The target is Thioredoxin domain-containing protein 17, from Endopterygota.

Target sequence: MVIQHNVKGYEAFTKLVEELESNADGQPIHVLFSGGKDETGASWCPYCVKAEPVVHDALPKAPEKSHFIHVDVGERAYWKDLNCPFRKDPNTHLIFLPTLLRWKSPQRLDGERVSNKDLVEMIFEDED

Starting binder: QSKEEIKRKLEEFLRRLKRKFPGMPYEEYYYYYYYYYYRQFGGDDEDFDEEAYEALYYAAAAALAASDDNSPAQVEMQRELWRFMRENR

Predicted starting complex, target first:
Amino acid sequence: MVIQHNVKGYEAFTKLVEELESNADGQPIHVLFSGGKDETGASWCPYCVKAEPVVHDALPKAPEKSHFIHVDVGERAYWKDLNCPFRKDPNTHLIFLPTLLRWKSPQRLDGERVSNKDLVEMIFEDED
Amino acid sequence: QSKEEIKRKLEEFLRRLKRKFPGMPYEEYYYYYYYYYYRQFGGDDEDFDEEAYEALYYAAAAALAASDDNSPAQVEMQRELWRFMRENR
Repeated sequence: MVIQHNVKGYEAFTKLVEELESNADGQPIHVLFSGGKDETGASWCPYCVKAEPVVHDALPKAPEKSHFIHVDVGERAYWKDLNCPFRKDPNTHLIFLPTLLRWKSPQRLDGERVSNKDLVEMIFEDED
Repeated sequence: QSKEEIKRKLEEFLRRLKRKFPGMPYEEYYYYYYYYYYRQFGGDDEDFDEEAYEALYYAAAAALAASDDNSPAQVEMQRELWRFMRENR
């Protein structure tokens, strides 16, 4: 089964993914970037709310001993700032939330495409 | 490696996809064009228009929702795009 991780914020994400790259033995790392929750506990990102169960239900398709990281990018204002590190980092180049990607690989889905069961299952199974 | 070389390869690739999947909305092909272009140049291209890219994304999504069931074609096109990107890194 895939090894699941949850982190919040850019610094926690980069620390975790760098550690996993060092120790993954060539196993793929998949990352879901989602908007965070407001003070009531509700997500400010409705497409993320729609996508999260689709991605969760597809996790059994991920390679055994691979990694899955669910990243809370933070508050809406932080995300909307064009200087947001998740937007500027060359390894992420995020424009939309949610984004599901294979770390440092071409495979990526964004926005409502992350709610398409067939596409999401394919990103976990696609060859390198 | 030049922008012109990458644009040419991408345009040829998308023409082949359009012949293979002719039922797909035009907006999807434009979205794939800007998706690949952004992945190659977005971080270093100060002329990249994120608002235009975002508008195109929503236009493609709306076109797919309004069309007949394109799910199998959409899946195959996405896989072809990922293969193209692997081969042209």

All structures and outcomes here come from computation, and none was measured in an experiment.

What happens when the starting binder, our first parent, takes the replacements Y35E in helix 2 and E54D in helix 3?

Result: The variant underperforms in silico and is dropped. Binder Y35 lay against target R108, and binder E54 against target F96, but their shorter successors hardly reach these partners. Even the opposite charges of glutamate and arginine yield no salt bridge.

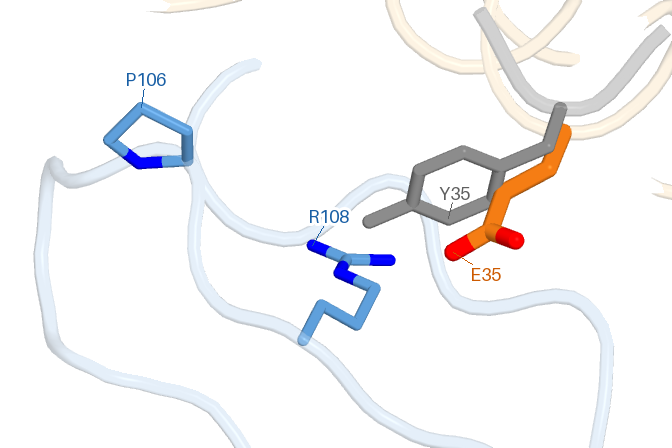
Y35E beside target P106 and R108, with the old side chain gray, the new one orange and target residues blue. Here and below, any dashes link polar atoms that lie close in one sampled model; the text counts only contacts that most of the models share.

How about E54A with Q74Y in helix 4?

Result: The predicted effect is negative, so the parent stays. Alanine still meets target F96, and tyrosine, like the glutamine before it, only skims target R113 and L119. The cost may lie elsewhere, since binder Y57 loses its hold on target R113 and its hydrogen bond to the target D110 backbone.

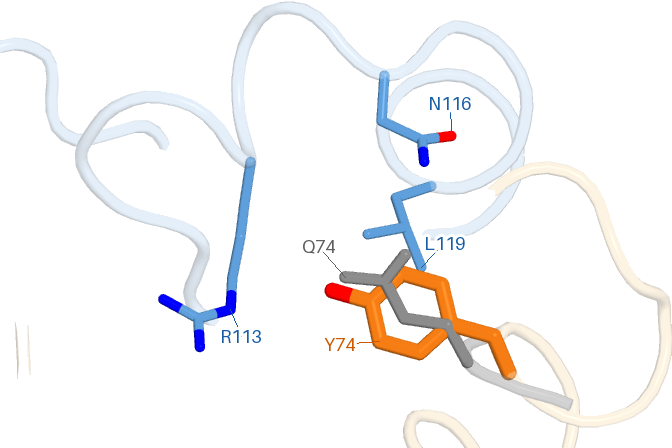
Q74Y near target R113, N116 and L119.

What do R39Y, Y58E and S71N do, spread across helices 2, 3 and 4?

Result: The computed effect is neutral, and they are not adopted. Tyrosine removes a positive charge beside target R108 and hydrogen-bonds to it and to target H93. Binder E58 bonds to target Y47, and binder N71 to target N116 and D118. Extra hydrogen bonds need not improve a design.

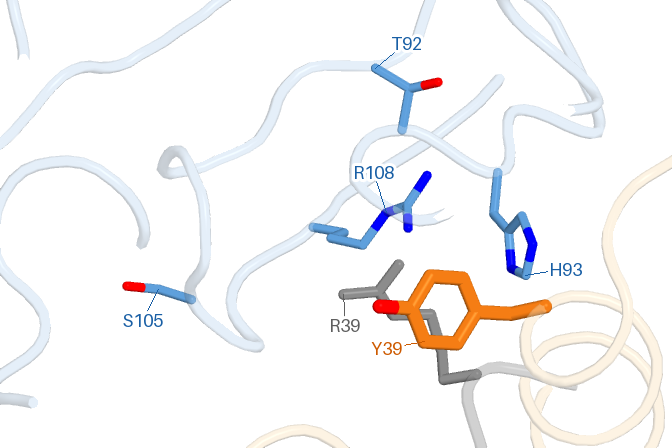
R39Y among target T92, H93, S105 and R108.

Suppose helix 2 takes Y38L and R39M, and helix 3 takes A60Y?

Result: This combination is computed to be unfavorable. Leucine gives up binder Y38's packing against target H93 and I95 and cannot make its hydrogen bond to the H93 backbone. Methionine settles on H93. Binder Y60 reaches target F96 and D110, but binder Y53 and E54 come off F96, possibly crowded out.

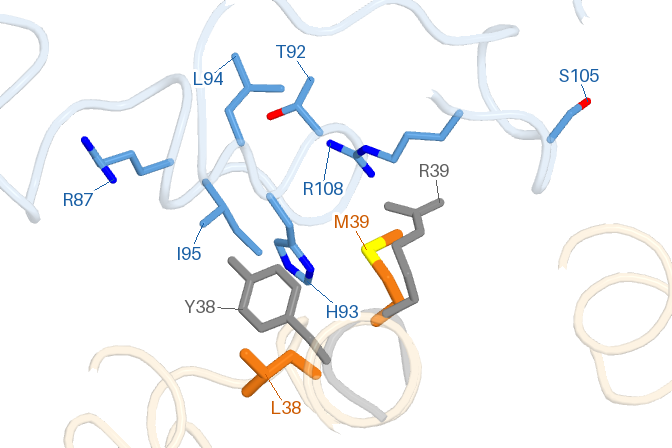
R39M and Y38L with target H93, I95 and R108.

What follows from E50L, Y53E and E54D, all in helix 3?

Result: The variant underperforms badly in silico. Binder L50 finds target L82, and binder D54 forms a salt bridge with target K80, yet binder Y53's packing against target I95 and F96 is gone. A carboxylate is probably a poor cover for that nonpolar patch.

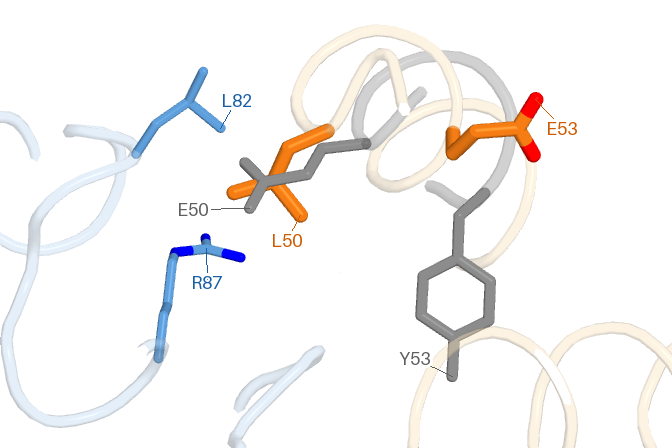
Y53E and E50L near target L82 and R87, with the old binder overlaid on the new pose.

And if Y53E comes with F48H in a loop and V75P in helix 4?

Result: The predicted effect is strongly negative. Proline keeps valine's contacts with target L119 and M122, though it may strain the helix. Binder positions 48 and 53 both release target I95, and the pose shifts, breaking the salt bridge from binder E28 to target R113.

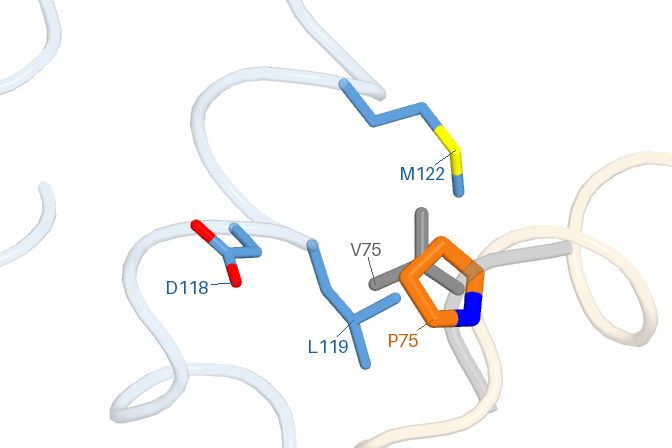
V75P beside target D118, L119 and M122.

What if two helix 4 arginines change, through R79T and R86Q?

Result: This is expected to hurt greatly. In the parent, R79 rests on target M122, while R86 pairs with target D126 and bonds to the target E127 backbone. The variant cannot be placed reliably, so its contacts are unknown. Losing positive charge beside the target's acidic tail is a plausible cause.

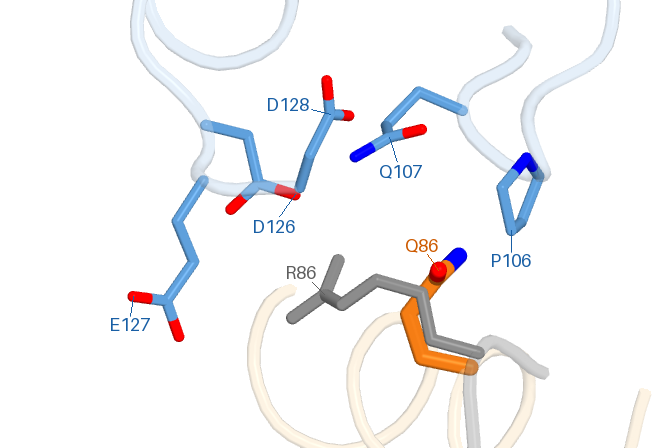
R86Q near target D126, E127 and D128, with the variant overlaid on the parent's pose.

How does the binder fare with E28D in helix 2 and Y53F and L64M in helix 3?

Result: It underperforms the parent in silico. Aspartate preserves the salt bridge to target R113, and methionine adds packing there. However, binder F53 holds target I95 without F96, and binder Y57 pulls away from target D110 and R113. Even conservative replacements can disturb their neighbors.

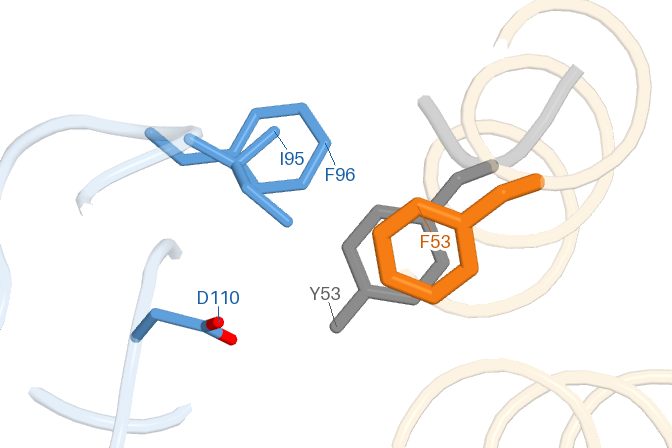
Y53F with target I95, F96 and D110.

What comes of S71A and V75N in helix 4?

Result: The pair is computed to be unfavorable. Serine had only grazed target D118, but valine spanned target L119 and M122, and asparagine keeps just L119. A polar amide probably suits these greasy side chains less well.

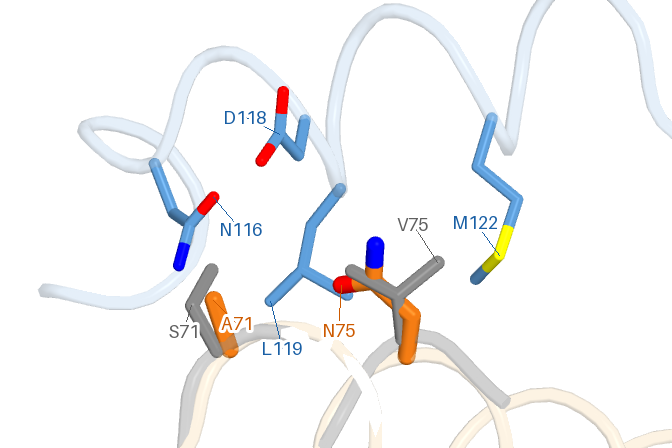
V75N and S71A near target N116, D118, L119 and M122.

And A60G together with R79F?

Result: The predicted effect is negative. Phenylalanine retains arginine's contact with target M122, and glycine loses only a faint touch on target R113. These contacts explain little, though glycine may loosen helix 3 and a positive charge near the target's acidic tail disappears.

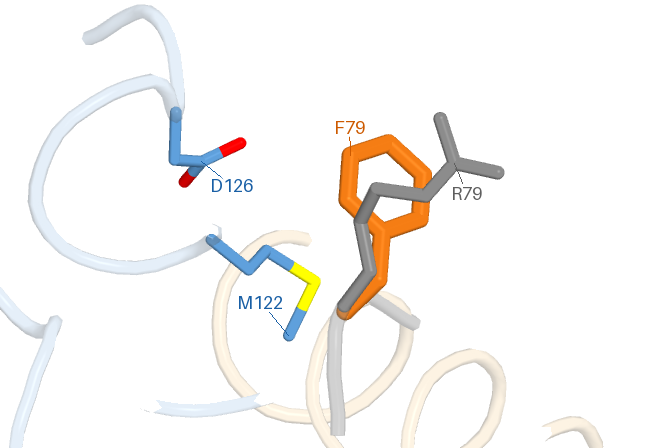
R79F beside target M122 and D126.

Where do Y31K in helix 2 and V75K and R86Y in helix 4 lead?

Result: Together they are expected to hurt. Binder position 31 loses its hydrogen bond to target D110 and its packing against target R113. Binder K75 lets go of target L119, and binder Y86 keeps target P106 but abandons the acidic tail. The binder also shifts, making the cost hard to apportion.

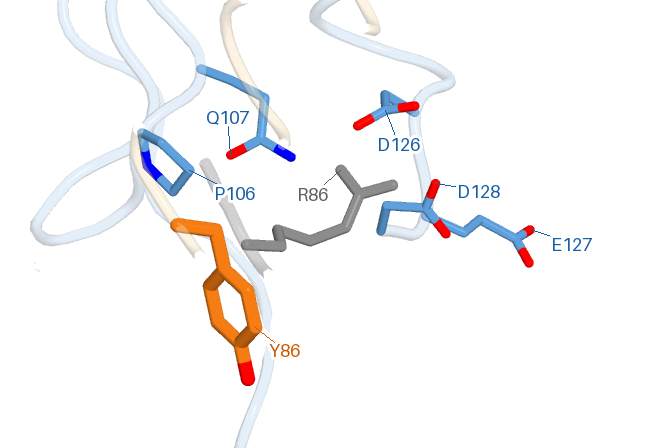
R86Y with target P106, D126, E127 and D128.

What about Y32P in helix 2 with Y57W in helix 3?

Result: The variant is computed to be highly unfavorable. Binder Y57 nestled against target F96, D110, G111 and R113, bonding to the backbone of D110 and E112. In a shifted pose, tryptophan sits at target H93 and I95 instead, and proline meets target P106. The larger ring, a proline-distorted helix or both could be responsible.

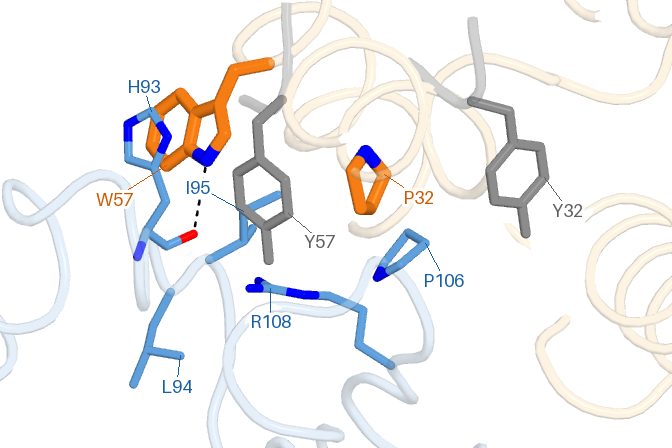
Y57W and Y32P near target H93, I95 and P106, with the old binder overlaid on the new pose.

How do the neighboring replacements Y53R and E54M play out?

Result: They underperform in silico. Both positions leave target F96, and arginine also forfeits target I95, merely brushing target L82 as the binder moves. As with glutamate, a charge at position 53 seems ill suited to this patch.

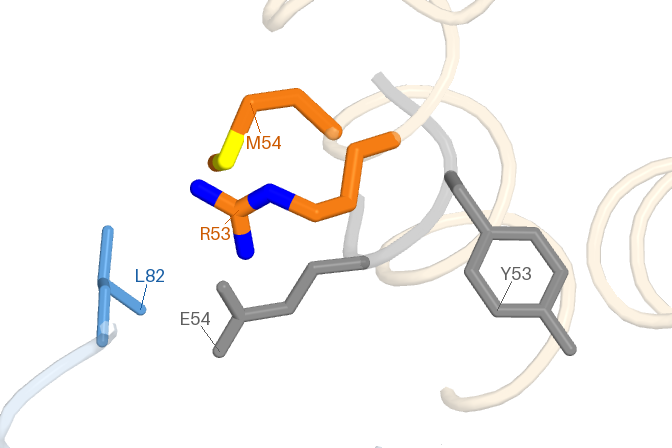
Y53R and E54M near target L82, with the old binder overlaid on the new pose.

Suppose the loop replacement G43Q joins Y57F and A60K?

Result: The predicted effect is negative. None of the new side chains keeps a stable target contact, and binder Y38 and Y53 slip off target I95. Phenylalanine lacks only tyrosine's hydroxyl, suggesting that this group anchors the ring, although the other replacements may contribute.

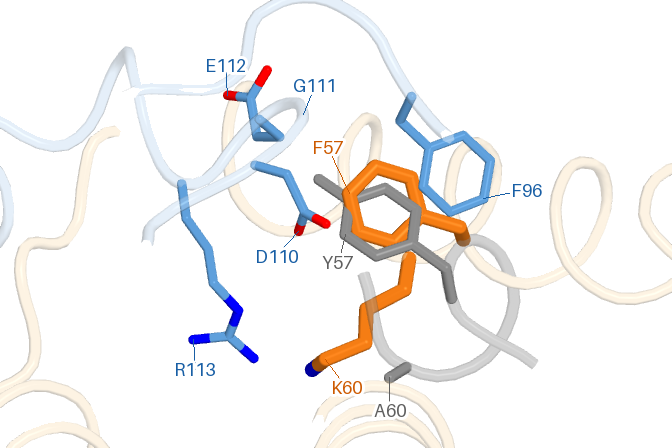
Y57F and A60K with target F96, D110, G111, E112 and R113.

What does R39Y do when paired with E54V?

Result: This variant outperforms the parent in silico and takes its place. Tyrosine lies against target R108 without arginine's like charge and hydrogen-bonds to target D110, while valine gives target F96 a nonpolar partner. Binder Y35 gains a bond to the R108 backbone, and binder E50 reaches target I95. Earlier variants lacking R39 brought no gain, so charge relief alone cannot be credited.

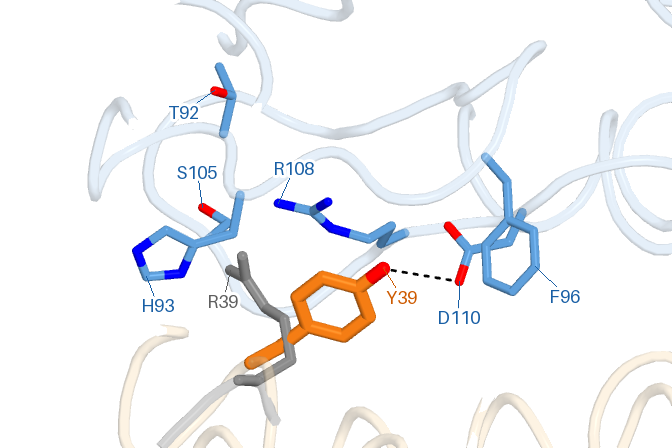
R39Y among target H93, F96, R108 and D110.

On this parent, what is the effect of E50Q in helix 3 with V75L and Q78A in helix 4?

Result: It is computed to be unfavorable, and the parent stands. Binder Q50 still meets target I95, and binder L75 still covers target D118, L119 and M122. The likelier cost is alanine, too short to reproduce glutamine's packing across target L109, L119 and M122.

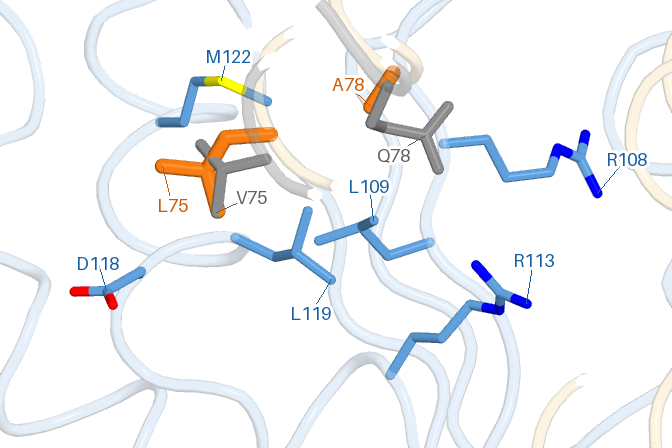
V75L and Q78A beside target L109, D118, L119 and M122.

What happens with Q74E and, at the binder's end, R89N?

Result: The pair is expected to hurt considerably. Glutamate gains a salt bridge to target R113, and asparagine loses only a glancing contact with target P106. The contacts do not explain so large a setback.

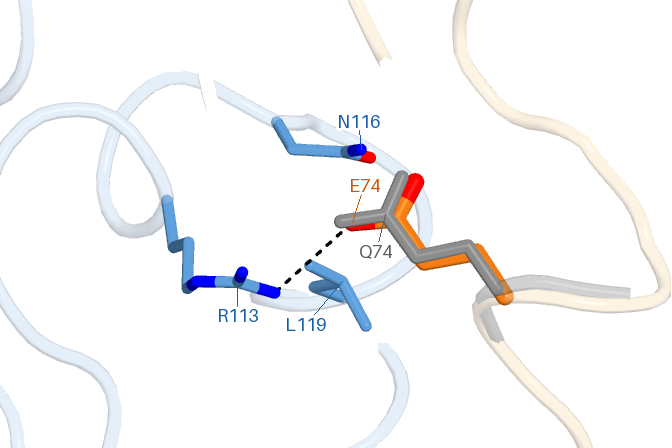
Q74E near target R113, N116 and L119.

How about K20E, Y38H and A61N, in helices 1, 2 and 3?

Result: The predicted effect is positive, and this variant becomes the parent. Where alanine had no lasting contact, binder N61 hydrogen-bonds to target E112 and R113. Histidine preserves tyrosine's packing against target H93 and I95 and its bond to the H93 backbone, while binder position 20 stays off the interface. Asparagine offers the most visible explanation, but it is not tested alone.

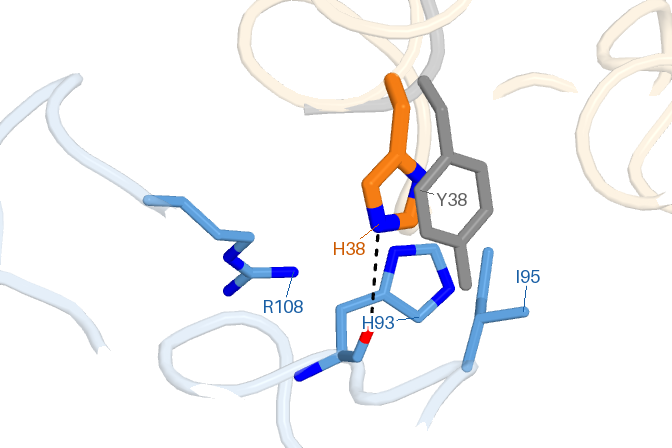
Y38H with target H93, I95 and R108.

And what do G43D and Y57S bring?

Result: The variant underperforms severely in silico and is discarded. Aspartate bonds to target H93, but binder H38 loses its own bond there. Serine gives up tyrosine's packing against target F96, D110 and G111 and its bond to the target E112 backbone. A hydroxyl apparently needs the ring's reach at this position.

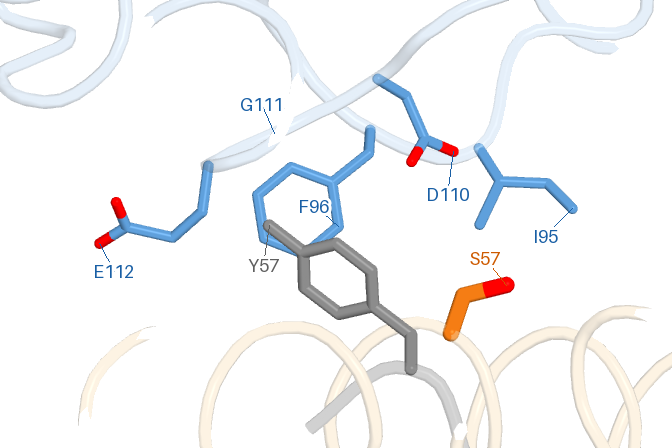
Y57S near target I95, F96, D110, G111 and E112.

The best design overall carries K20E, Y38H, R39Y, E54V and A61N. It far outperforms the starting binder in silico, and its interface is predicted with confidence.

Final binder: QSKEEIKRKLEEFLRRLKREFPGMPYEEYYYYYYYYYHYQFGGDDEDFDEEAYVALYYAANAALAASDDNSPAQVEMQRELWRFMRENR

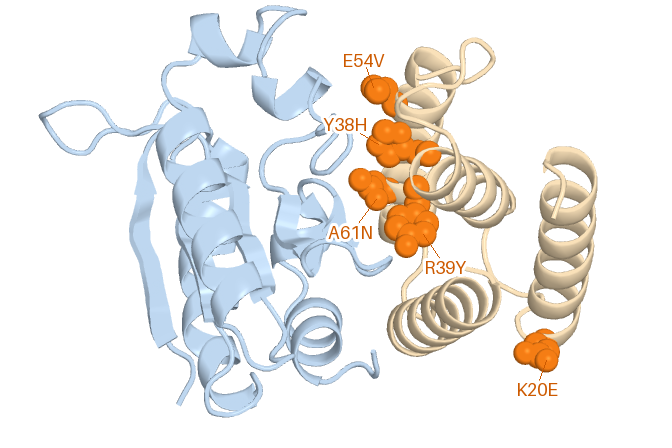
The final complex, with the target pale blue, the binder pale orange and side chains that differ from the start as orange spheres.

What, then, does this target want? Since replacements always came in groups, each preference is an inference. At the center, the predictions favor tyrosines at binder positions 53 and 57, whose rings cover target I95 and F96 while they hydrogen-bond to target D110 and the E112 backbone. A compact valine at 54 suits target F96, and an asparagine at 61 suits target E112 and R113.

Along binder helix 2, they favor E28 and Y31 facing target R113 and D110, Y35 against target R108, and a hydrogen-bonding ring at 38 for target H93. Position 39 does well as an uncharged tyrosine, which ends up against target S105 and P106. In helix 4, binder V75, Q78, R79 and W82 supply packing over target L109, L119, M122 and I123, while binder R86 offers positive charge to target D126 and E127.

The predictions argue against charge at binder position 53, replacing Y57, polar residues at 75, shortening Q78 and removing the arginines near the target's acidic tail. They also favor keeping established packing over trading it for a new salt bridge or hydrogen bond.